Mutational analysis of a nanobody against a Bacteroidales DUF3791 protein

The target was a DUF3791 domain-containing protein from Bacteroidales, possibly one domain of a longer chain.

Target sequence: MSKETLNIIEYTIALVNEFAKRYGLSEEDSFQYIDKYNGMELINQCYEIMHTLSFSDSVEGMASYCRRNGGAL

Starting nanobody (VHH, 123 residues): QVQLVESGGGLVQAGGSLRLSCAASGSLNDKNTLGWYRQAPGKERELVAAIVLVDFPFYADSVKGRFTISRDNAKNTVYLQMNSLKPEDTAVYYCNFSRRKRTRSGSRLDSYWGKGTPVTVSS

Computed backbone of the complex, before any changes:
């Protein structure tokens, strides 16, 4: 597994946890929500931009993307 | 090689507007990320706005609601509409186009930068 792949996985776990905190979700529910609304594709394609942002900005970006794809949060 | 030419920078009073353009010598269709960054004197370069996944925009908190990024694929051009400008928006603005490309060992990021266009916002 490449170093970059490990970094993306670490970032994903951290973002899912910060998203859970922001929206009052369990970590499991946060992951399921993000995955349902294609949020993992946002991370995988756009990691280079997203990991340079604060988690506050990254969570807001993820929330906006999920809402665009049909999410209620 | 992709060549990027920024334009539209200049001097403007606080509260004013500018529209930056970034014209590319090649197609935008194969780029994963189309963005604008800025660098003020003595600071690190920071993201202002980007379009990812064809049409999804990201904005820095400091510009949300005031700046809008857009693209015109027919003209291979990305725009940054900057409204309600503040003195703290003073910086050199750079466009960046990038593509994450699959390789046998994973992926690599191909990235292209413009030369920058200065923006000064006076009080």
């Amino acid at each position: 597994m490449s170093k970059e792949t490990l970094n993306i996985i670490e970032y994903t776990i951290a973002l899912v946890n910060e998203f859970a905190k922001r929206y009052g979700l369990s970590e499991e529910d946060s992951f399921q929500y993000i995955d349902k609304y294609n949020g993992m594709e946002l991370i995988n394609q756009c990691y280079e931009i997203m990991h340079t942002l604060s988690f506050s900005d990254s969570v807001e970006g993820m929330a906006s993307y999920c809402r665009r794809n049909g999410g209620a949060l | 090689q992709v060549q990027l030419v920024e334009s539209g920078g200049g001097l403007v009073q606080a509260g004013g507007s500018l529209r930056l353009s970034c014209a590319a010598s090649g197609s935008l269709n194969d780029k994963n990320t189309l963005g604008w960054y800025r660098q003020a004197p003595g600071k690190e370069r920071e993201l202002v706005a980007a379009i990812v996944l064809v049409d999804f925009p990201f904005y820095a908190d400091s510009v949300k609601g005031r700046f809008t990024i857009s693209r015109d694929n027919a003209k291979n051009t990305v725009y940054l509409q900057m409204n309600s400008l503040k003195p703290e928006d003073t910086a050199v603005y750079y466009c960046n186009f990038s593509r994450r490309k699959r390789t046998r060992s994973g992926s690599r990021l191909d990235s292209y930068w413009g030369k920058g266009t200065p923006v000064t916002v006076s009080s």

The site was largely helical. It included target residues Glu4 and Ile8, a mixed polar and hydrophobic stretch from Glu41 to Leu53, and a further stretch from Asp57 to Asn69. Residues were numbered sequentially along each chain, not by an antibody scheme. All structures and binding effects were computed from models of the complex, and none was measured. Each round mutated the best design so far, termed the template, and was compared with it. The starting nanobody had no reliable binding pose.

1. The F56V mutation was predicted to compromise affinity for the target. It replaced an aromatic CDR2 side chain with a small branched one. Neither version could be placed reliably on the target, so no contact explained the decline, and the starting design remained the template.

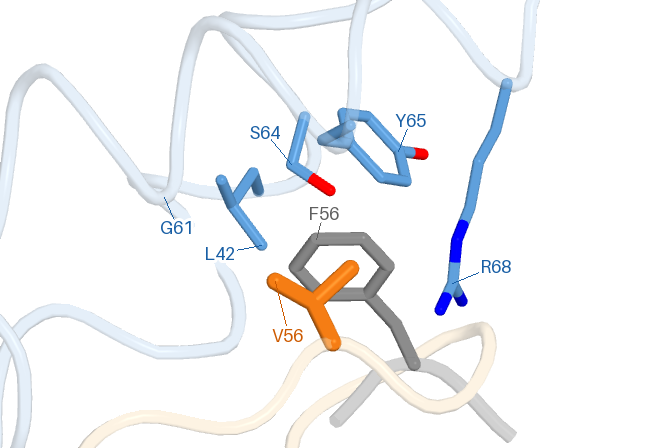
F56V with target Leu42, Gly61, Ser64, Tyr65 and Arg68, showing the old side chain in gray, the new one in orange and target residues in blue. The close-ups each come from a single predicted structure, whose polar contacts are dashed; a bond that most other predictions lack is treated as absent in the text.

2. Incorporating V52A and V54L boosted predicted affinity. A credible pose emerged, in which Ala52 of CDR2 grazed target Cys46 and Leu54 lightly touched target Tyr65, Arg68 and Asn69. Less bulk at one position and more reach at the other may have helped the loop settle, although their contributions could not be separated. Both were carried forward.

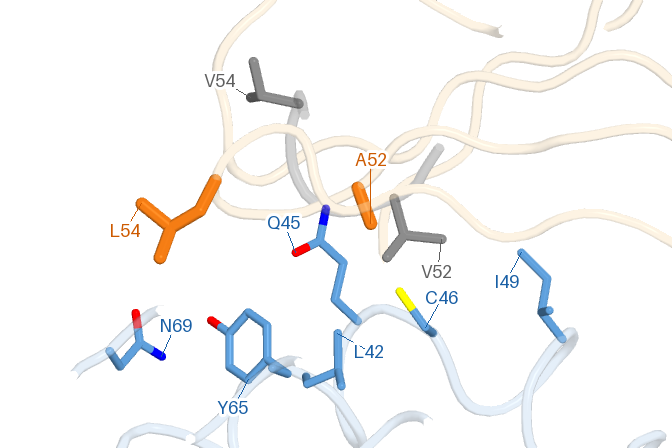
V52A and V54L with target Leu42, Gln45, Cys46, Ile49, Tyr65 and Asn69.

3. F56V was made again, now on the new template, and the predicted outcome was a large improvement. Val56 lay against target Gly61, Ser64, Tyr65 and Arg68, just as Phe56 had. Its neighbours shifted, however: binder Leu53, Leu54 and Phe58 gained packing against target Leu42, Arg68 and Gly61, respectively. Binder Phe58 left target Leu42 and Cys46, and binder Lys31 lost a backbone hydrogen bond to target Gln45. Given round 1, the smaller side chain seemed to help the loop seat only once positions 52 and 54 had changed. Val56 was retained.

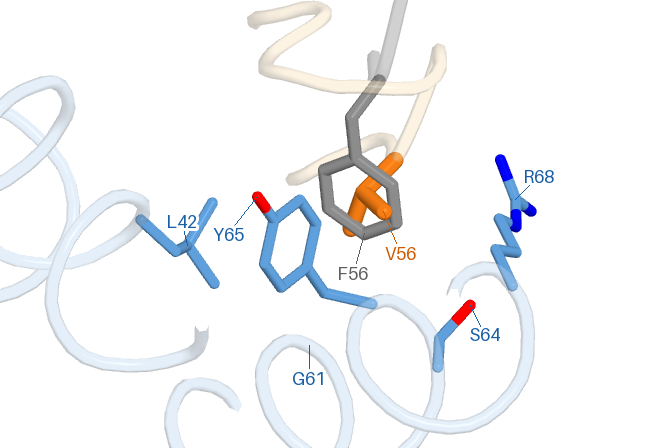
F56V with target Leu42, Gly61, Ser64, Tyr65 and Arg68.

4. N29I and S98Q together made modelled binding stronger. Position 29 in CDR1 had no stable target contact before or after, whereas Gln98 in CDR3 just reached target Glu48 and Ile49, which serine had not. Binder Leu53 lost its packing with target Leu42, binder Phe58 its packing with target Ile49, and binder Arg100 its backbone hydrogen bond to target Gln45. The contacts did not account for the gain. Both mutations entered the template.

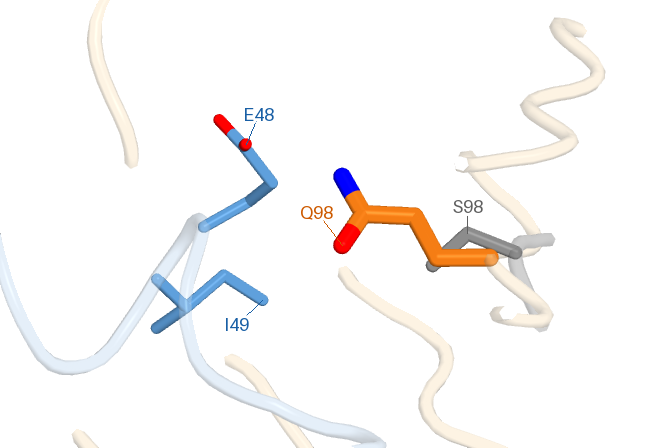
S98Q with target Glu48 and Ile49.

5. L54F with D55E rendered the binder far less potent in the prediction. In the template, Leu54 rested against target Tyr65 and Arg68, and both Leu54 and Asp55 made backbone hydrogen bonds to Arg68. The mutant had no dependable pose. Enlarging two adjacent residues may have disturbed this turn of CDR2, and the pair was discarded.

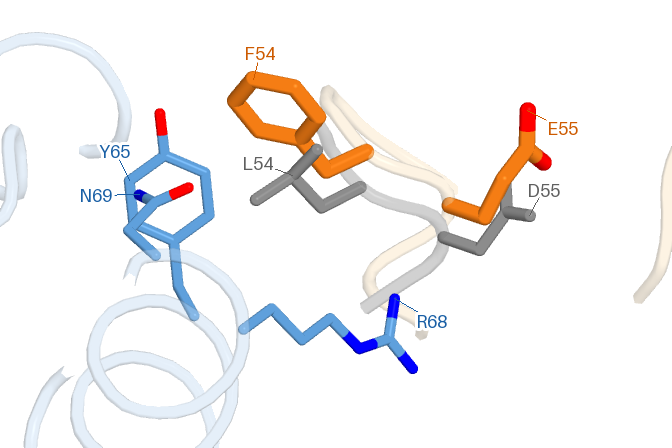
L54F and D55E with target Tyr65, Arg68 and Asn69.

6. The R99N mutation was predicted to boost affinity for the target. Arg99 in CDR3 had made no lasting contact, and Asn99 only brushed target Gln45. Elsewhere, binder Thr33 gained a hydrogen bond to the backbone of Gln45, and binder Ala52 packed against target Cys46. The benefit was probably indirect, with a shorter, neutral side chain letting the neighbouring loops sit closer. This design became the template.

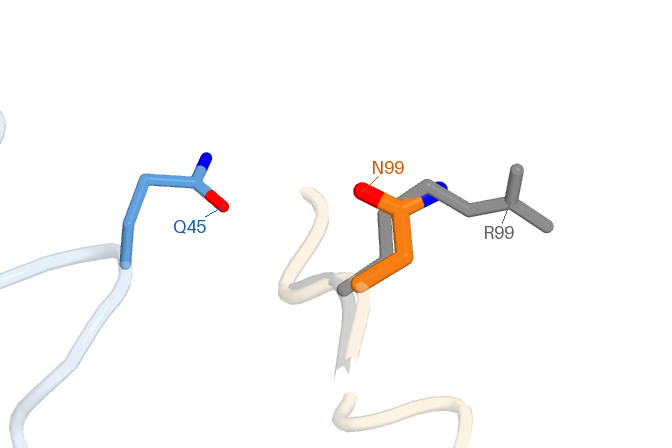
R99N with target Gln45.

7. Incorporating A52W and R102Y sharply reduced predicted affinity. Ala52 had fitted against target Cys46, while Arg102 in CDR3 had no persistent contact. No reliable pose survived. An indole ring plausibly could not fit where a methyl group had sat, although R102Y may have contributed. Neither was kept.

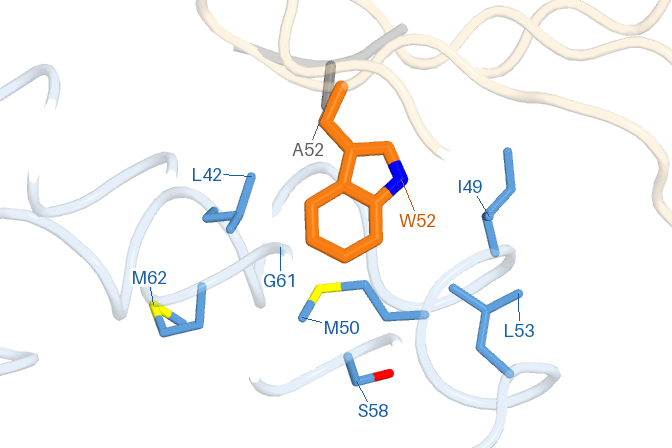
A52W with target Leu42, Ile49, Met50, Leu53, Ser58, Gly61 and Met62.

8. F58L and L109K were introduced, and the predicted outcome was a steep decline. Phe58 in CDR2 had covered target Cys46, Met50, Leu53 and Gly61, but leucine kept only target Leu53. In CDR3, Lys109 exchanged packing against target Glu48 for a salt bridge with it, and binder Lys64 gained another with target Glu60. The bond from binder Thr33 to target Gln45 and the packing of binder Ala52 were lost. The added ion pairs apparently could not offset these losses, and the template stood.

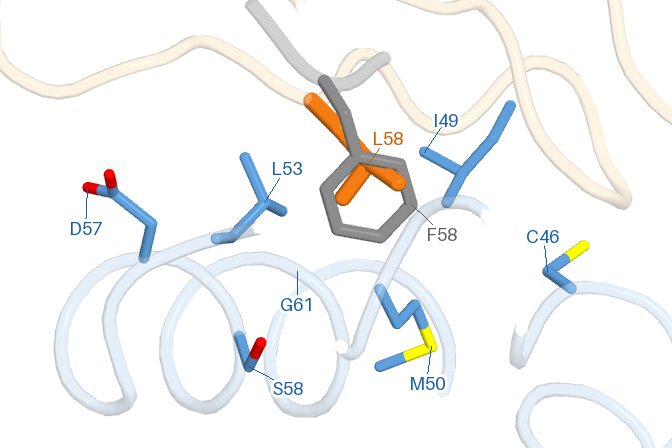
F58L with target Cys46, Ile49, Met50, Leu53, Asp57, Ser58 and Gly61.

9. A52P and F58Y made modelled binding much weaker. Both original residues had packed against target Cys46, and the mutant could not be placed with confidence. Proline may have distorted the CDR2 backbone, or the tyrosine hydroxyl may have suited the largely nonpolar patch poorly. Both were dropped.

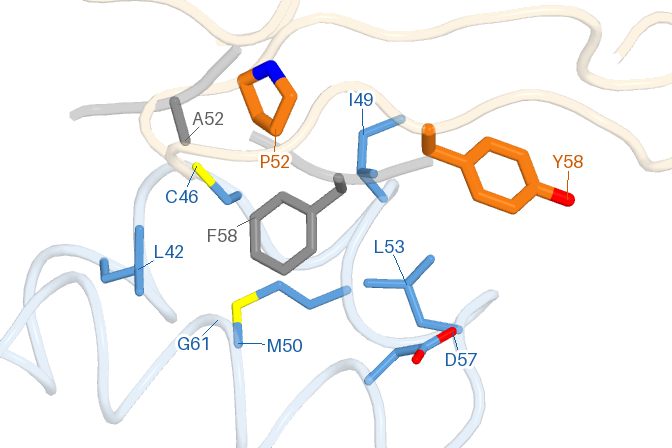
F58Y and A52P with target Leu42, Cys46, Ile49, Met50, Leu53, Asp57 and Gly61.

10. K31D was predicted to render the binder much less potent than the template. Lysine and aspartate at this CDR1 position both made only glancing contact with target Gln45, yet binder Thr33 lost its hydrogen bond and binder Phe58 left target Cys46. A negative charge may have been unwelcome near a surface carrying target Glu41 and Glu48. Lys31 was kept.

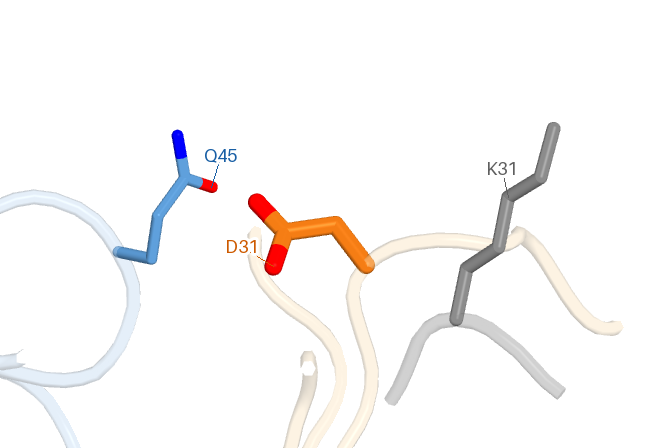
K31D with target Gln45, the old binder being laid onto the new pose.

11. The T33I mutation severely compromised predicted affinity. Thr33 in CDR1 had both packed against target Cys46 and hydrogen-bonded to the backbone of target Gln45. Isoleucine touched Cys46 and target Ile49 but had no hydroxyl to make that bond, and binder Ala52 and Phe58 both lost Cys46. The position appeared to need a small polar side chain more than extra hydrophobic surface, so threonine stayed.

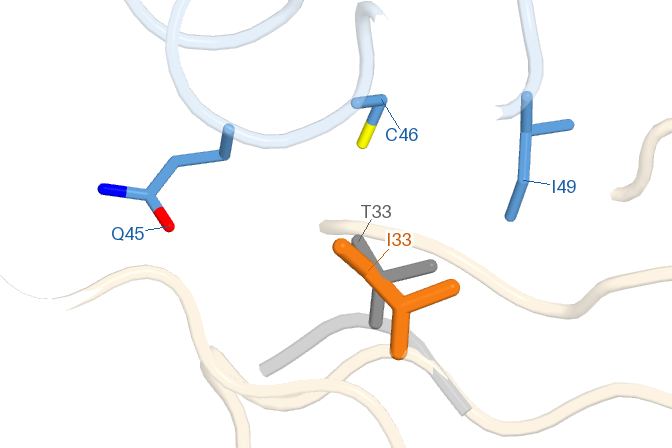
T33I with target Gln45, Cys46 and Ile49.

12. Incorporating R100Q greatly reduced predicted affinity. Arg100 in CDR3 had formed salt bridges with target Glu4 and Glu48, packed against target Asn44 and bonded to its backbone, and made a backbone hydrogen bond to target Gln45. Glutamine merely skimmed these residues and target Ile8. The Thr33 hydrogen bond and the contact of binder Phe58 with target Cys46 also disappeared. Arginine was retained, its length and charge apparently needed to span the two glutamates.

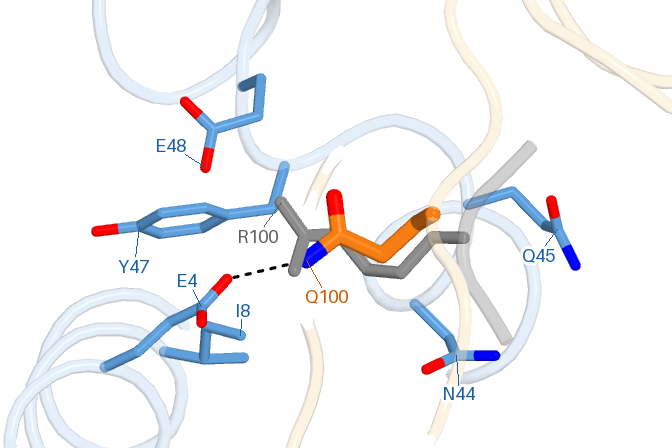
R100Q with target Glu4, Ile8, Asn44, Gln45, Tyr47 and Glu48.

13. L53F and R102P were introduced, and the predicted outcome was a large decline. Phe53 in CDR2 met the same target residues as leucine had (Glu41, Leu42, Gln45 and Tyr65), and position 102 remained without a stable contact. Binder Lys31 gained a salt bridge with target Glu41, while binder Phe58 and Arg100 gained packing against target Ile49 and Gln45, respectively. However, the Thr33 hydrogen bond was lost, and binder Ala52 and Phe58 left target Cys46. Either the larger ring or a stiffened CDR3 could have shifted the pose, and neither was adopted.

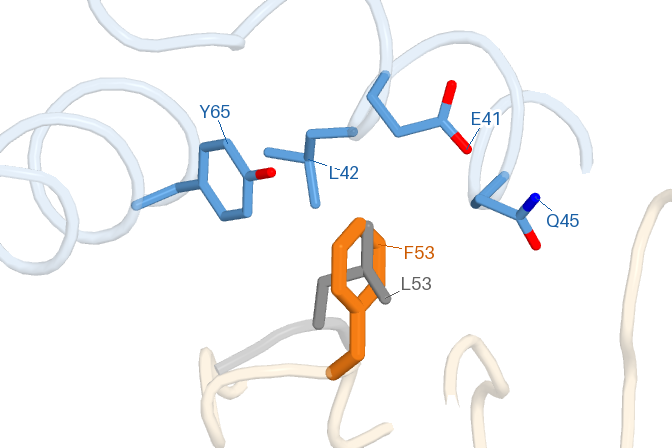
L53F with target Glu41, Leu42, Gln45 and Tyr65.

14. L54F and Y59N made modelled binding far weaker. Leu54 had engaged target Tyr65 and Arg68, whereas Tyr59 in CDR2 had only grazed target Asp57. The mutant lacked a reliable pose. The mutation shared with round 5 cast suspicion on Phe54, but neither round isolated it. The template was unchanged.

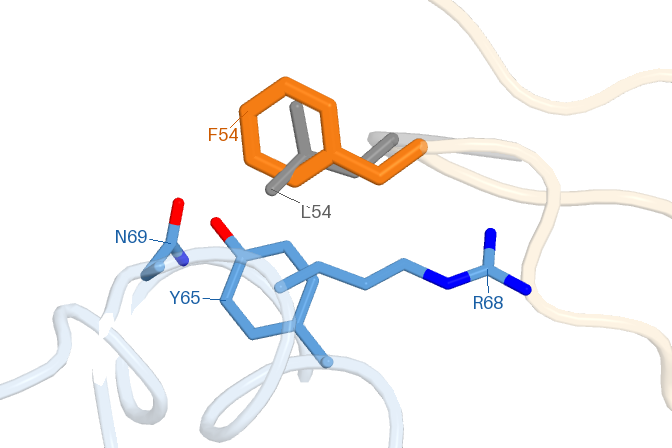
L54F with target Tyr65, Arg68 and Asn69.

15. L53Y with F58V was predicted to render the binder far less potent. Binder Leu53 and Phe58 had each packed against a broad patch, centred near target Leu42 and Met50, respectively, and no credible pose remained after their replacement. Tyrosine may have crowded the first patch, or valine underfilled the second. Both were rejected.

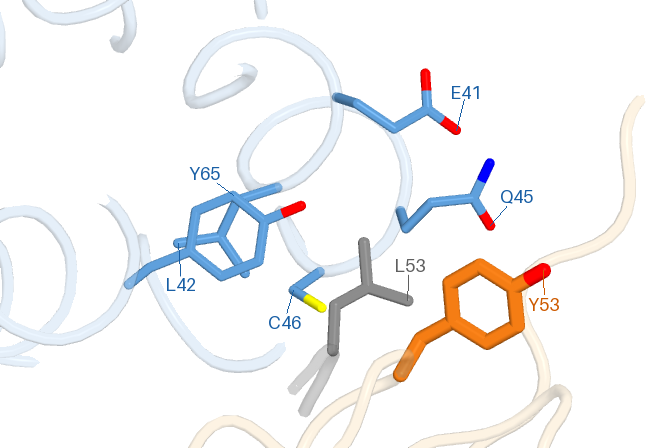
L53Y with target Glu41, Leu42, Gln45, Cys46 and Tyr65.

16. The Y59K and R102T mutations strongly compromised predicted affinity. Lys59 lightly touched target Leu53 as well as Asp57 but formed no salt bridge, and Thr102, like arginine, had no stable contact. Binder Phe58 exchanged target Cys46 for Ile49, and the Thr33 hydrogen bond and Ala52 packing were lost. The mutated residues' own contacts did not explain so large an effect. The pair was not kept.

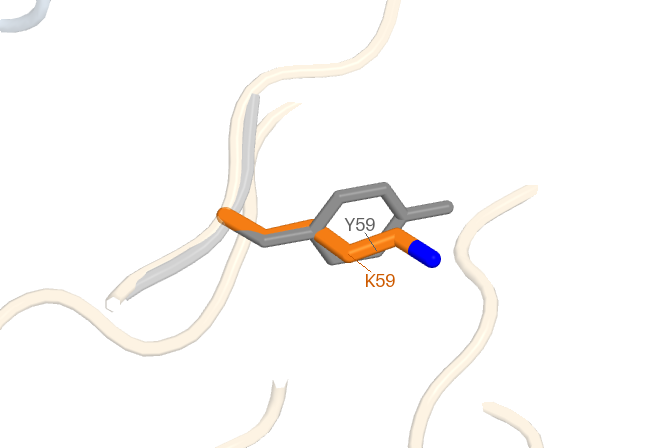
Y59K, with no target residue close enough to be drawn.

17. Incorporating L54F alone markedly reduced predicted affinity. Phenylalanine preserved the packing with target Tyr65 and Arg68 and the backbone bond to Arg68, and it also reached target Asn69. Yet binder Thr33 lost its hydrogen bond, and binder Ala52 and Phe58 lost target Cys46. The ring probably gained local contact by displacing the rest of the interface, and it could have sufficed to cause the declines in rounds 5 and 14. Leu54 was retained.

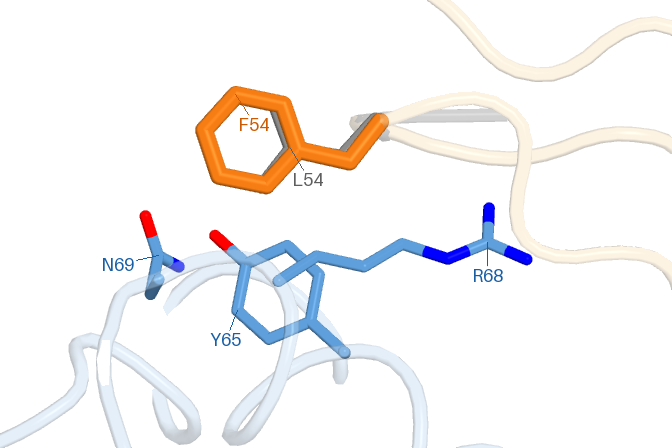
L54F with target Tyr65, Arg68 and Asn69.

The best design overall was that of round 6, carrying N29I, V52A, V54L, F56V, S98Q and R99N. It had a confidently modelled interface and was predicted to bind far better than the starting nanobody.

Final sequence: QVQLVESGGGLVQAGGSLRLSCAASGSLIDKNTLGWYRQAPGKERELVAAIALLDVPFYADSVKGRFTISRDNAKNTVYLQMNSLKPEDTAVYYCNFQNRKRTRSGSRLDSYWGKGTPVTVSS

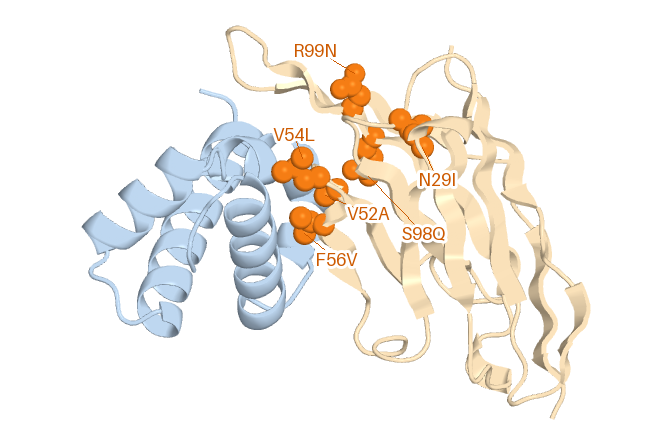
The final complex, with the target in pale blue, the binder in pale orange and side chains that differ from the start as orange spheres.

The predictions favored a closely fitted, hydrophobic CDR2. Binder Ala50 and Ala52 supplied small side chains against target Ile49 and Cys46, and binder Leu53 lay across target Glu41, Leu42, Gln45 and Tyr65. Binder Leu54 and Val56 provided aliphatic packing around target Tyr65 and Arg68, with the backbones of positions 54 and 55 bonding to Arg68. Binder Phe58 spread an aromatic ring over target Cys46, Met50, Leu53 and Gly61.

Two polar anchors were also favored: the small hydroxyl side chain of binder Thr33 at the backbone of target Gln45, and the long, positive Arg100 between target Glu4 and Glu48. A short, neutral residue was preferred to arginine at binder position 99. At the periphery, binder Leu109 packed against target Glu48, and framework Lys64 paired with target Asp57, although framework Asp61 placed a like charge nearby.

The models argued against aspartate at binder position 31, isoleucine at 33, phenylalanine at 54 and 56 in the fitted loop, and loss of the charge at 100. Bulk or proline at 52, aromatics at 53 and replacements of Phe58 also fared badly, though only in paired mutations. Above all, the predictions favored preserving the fit around target Gln45 and Cys46, since new contacts elsewhere never compensated for its loss once it had formed.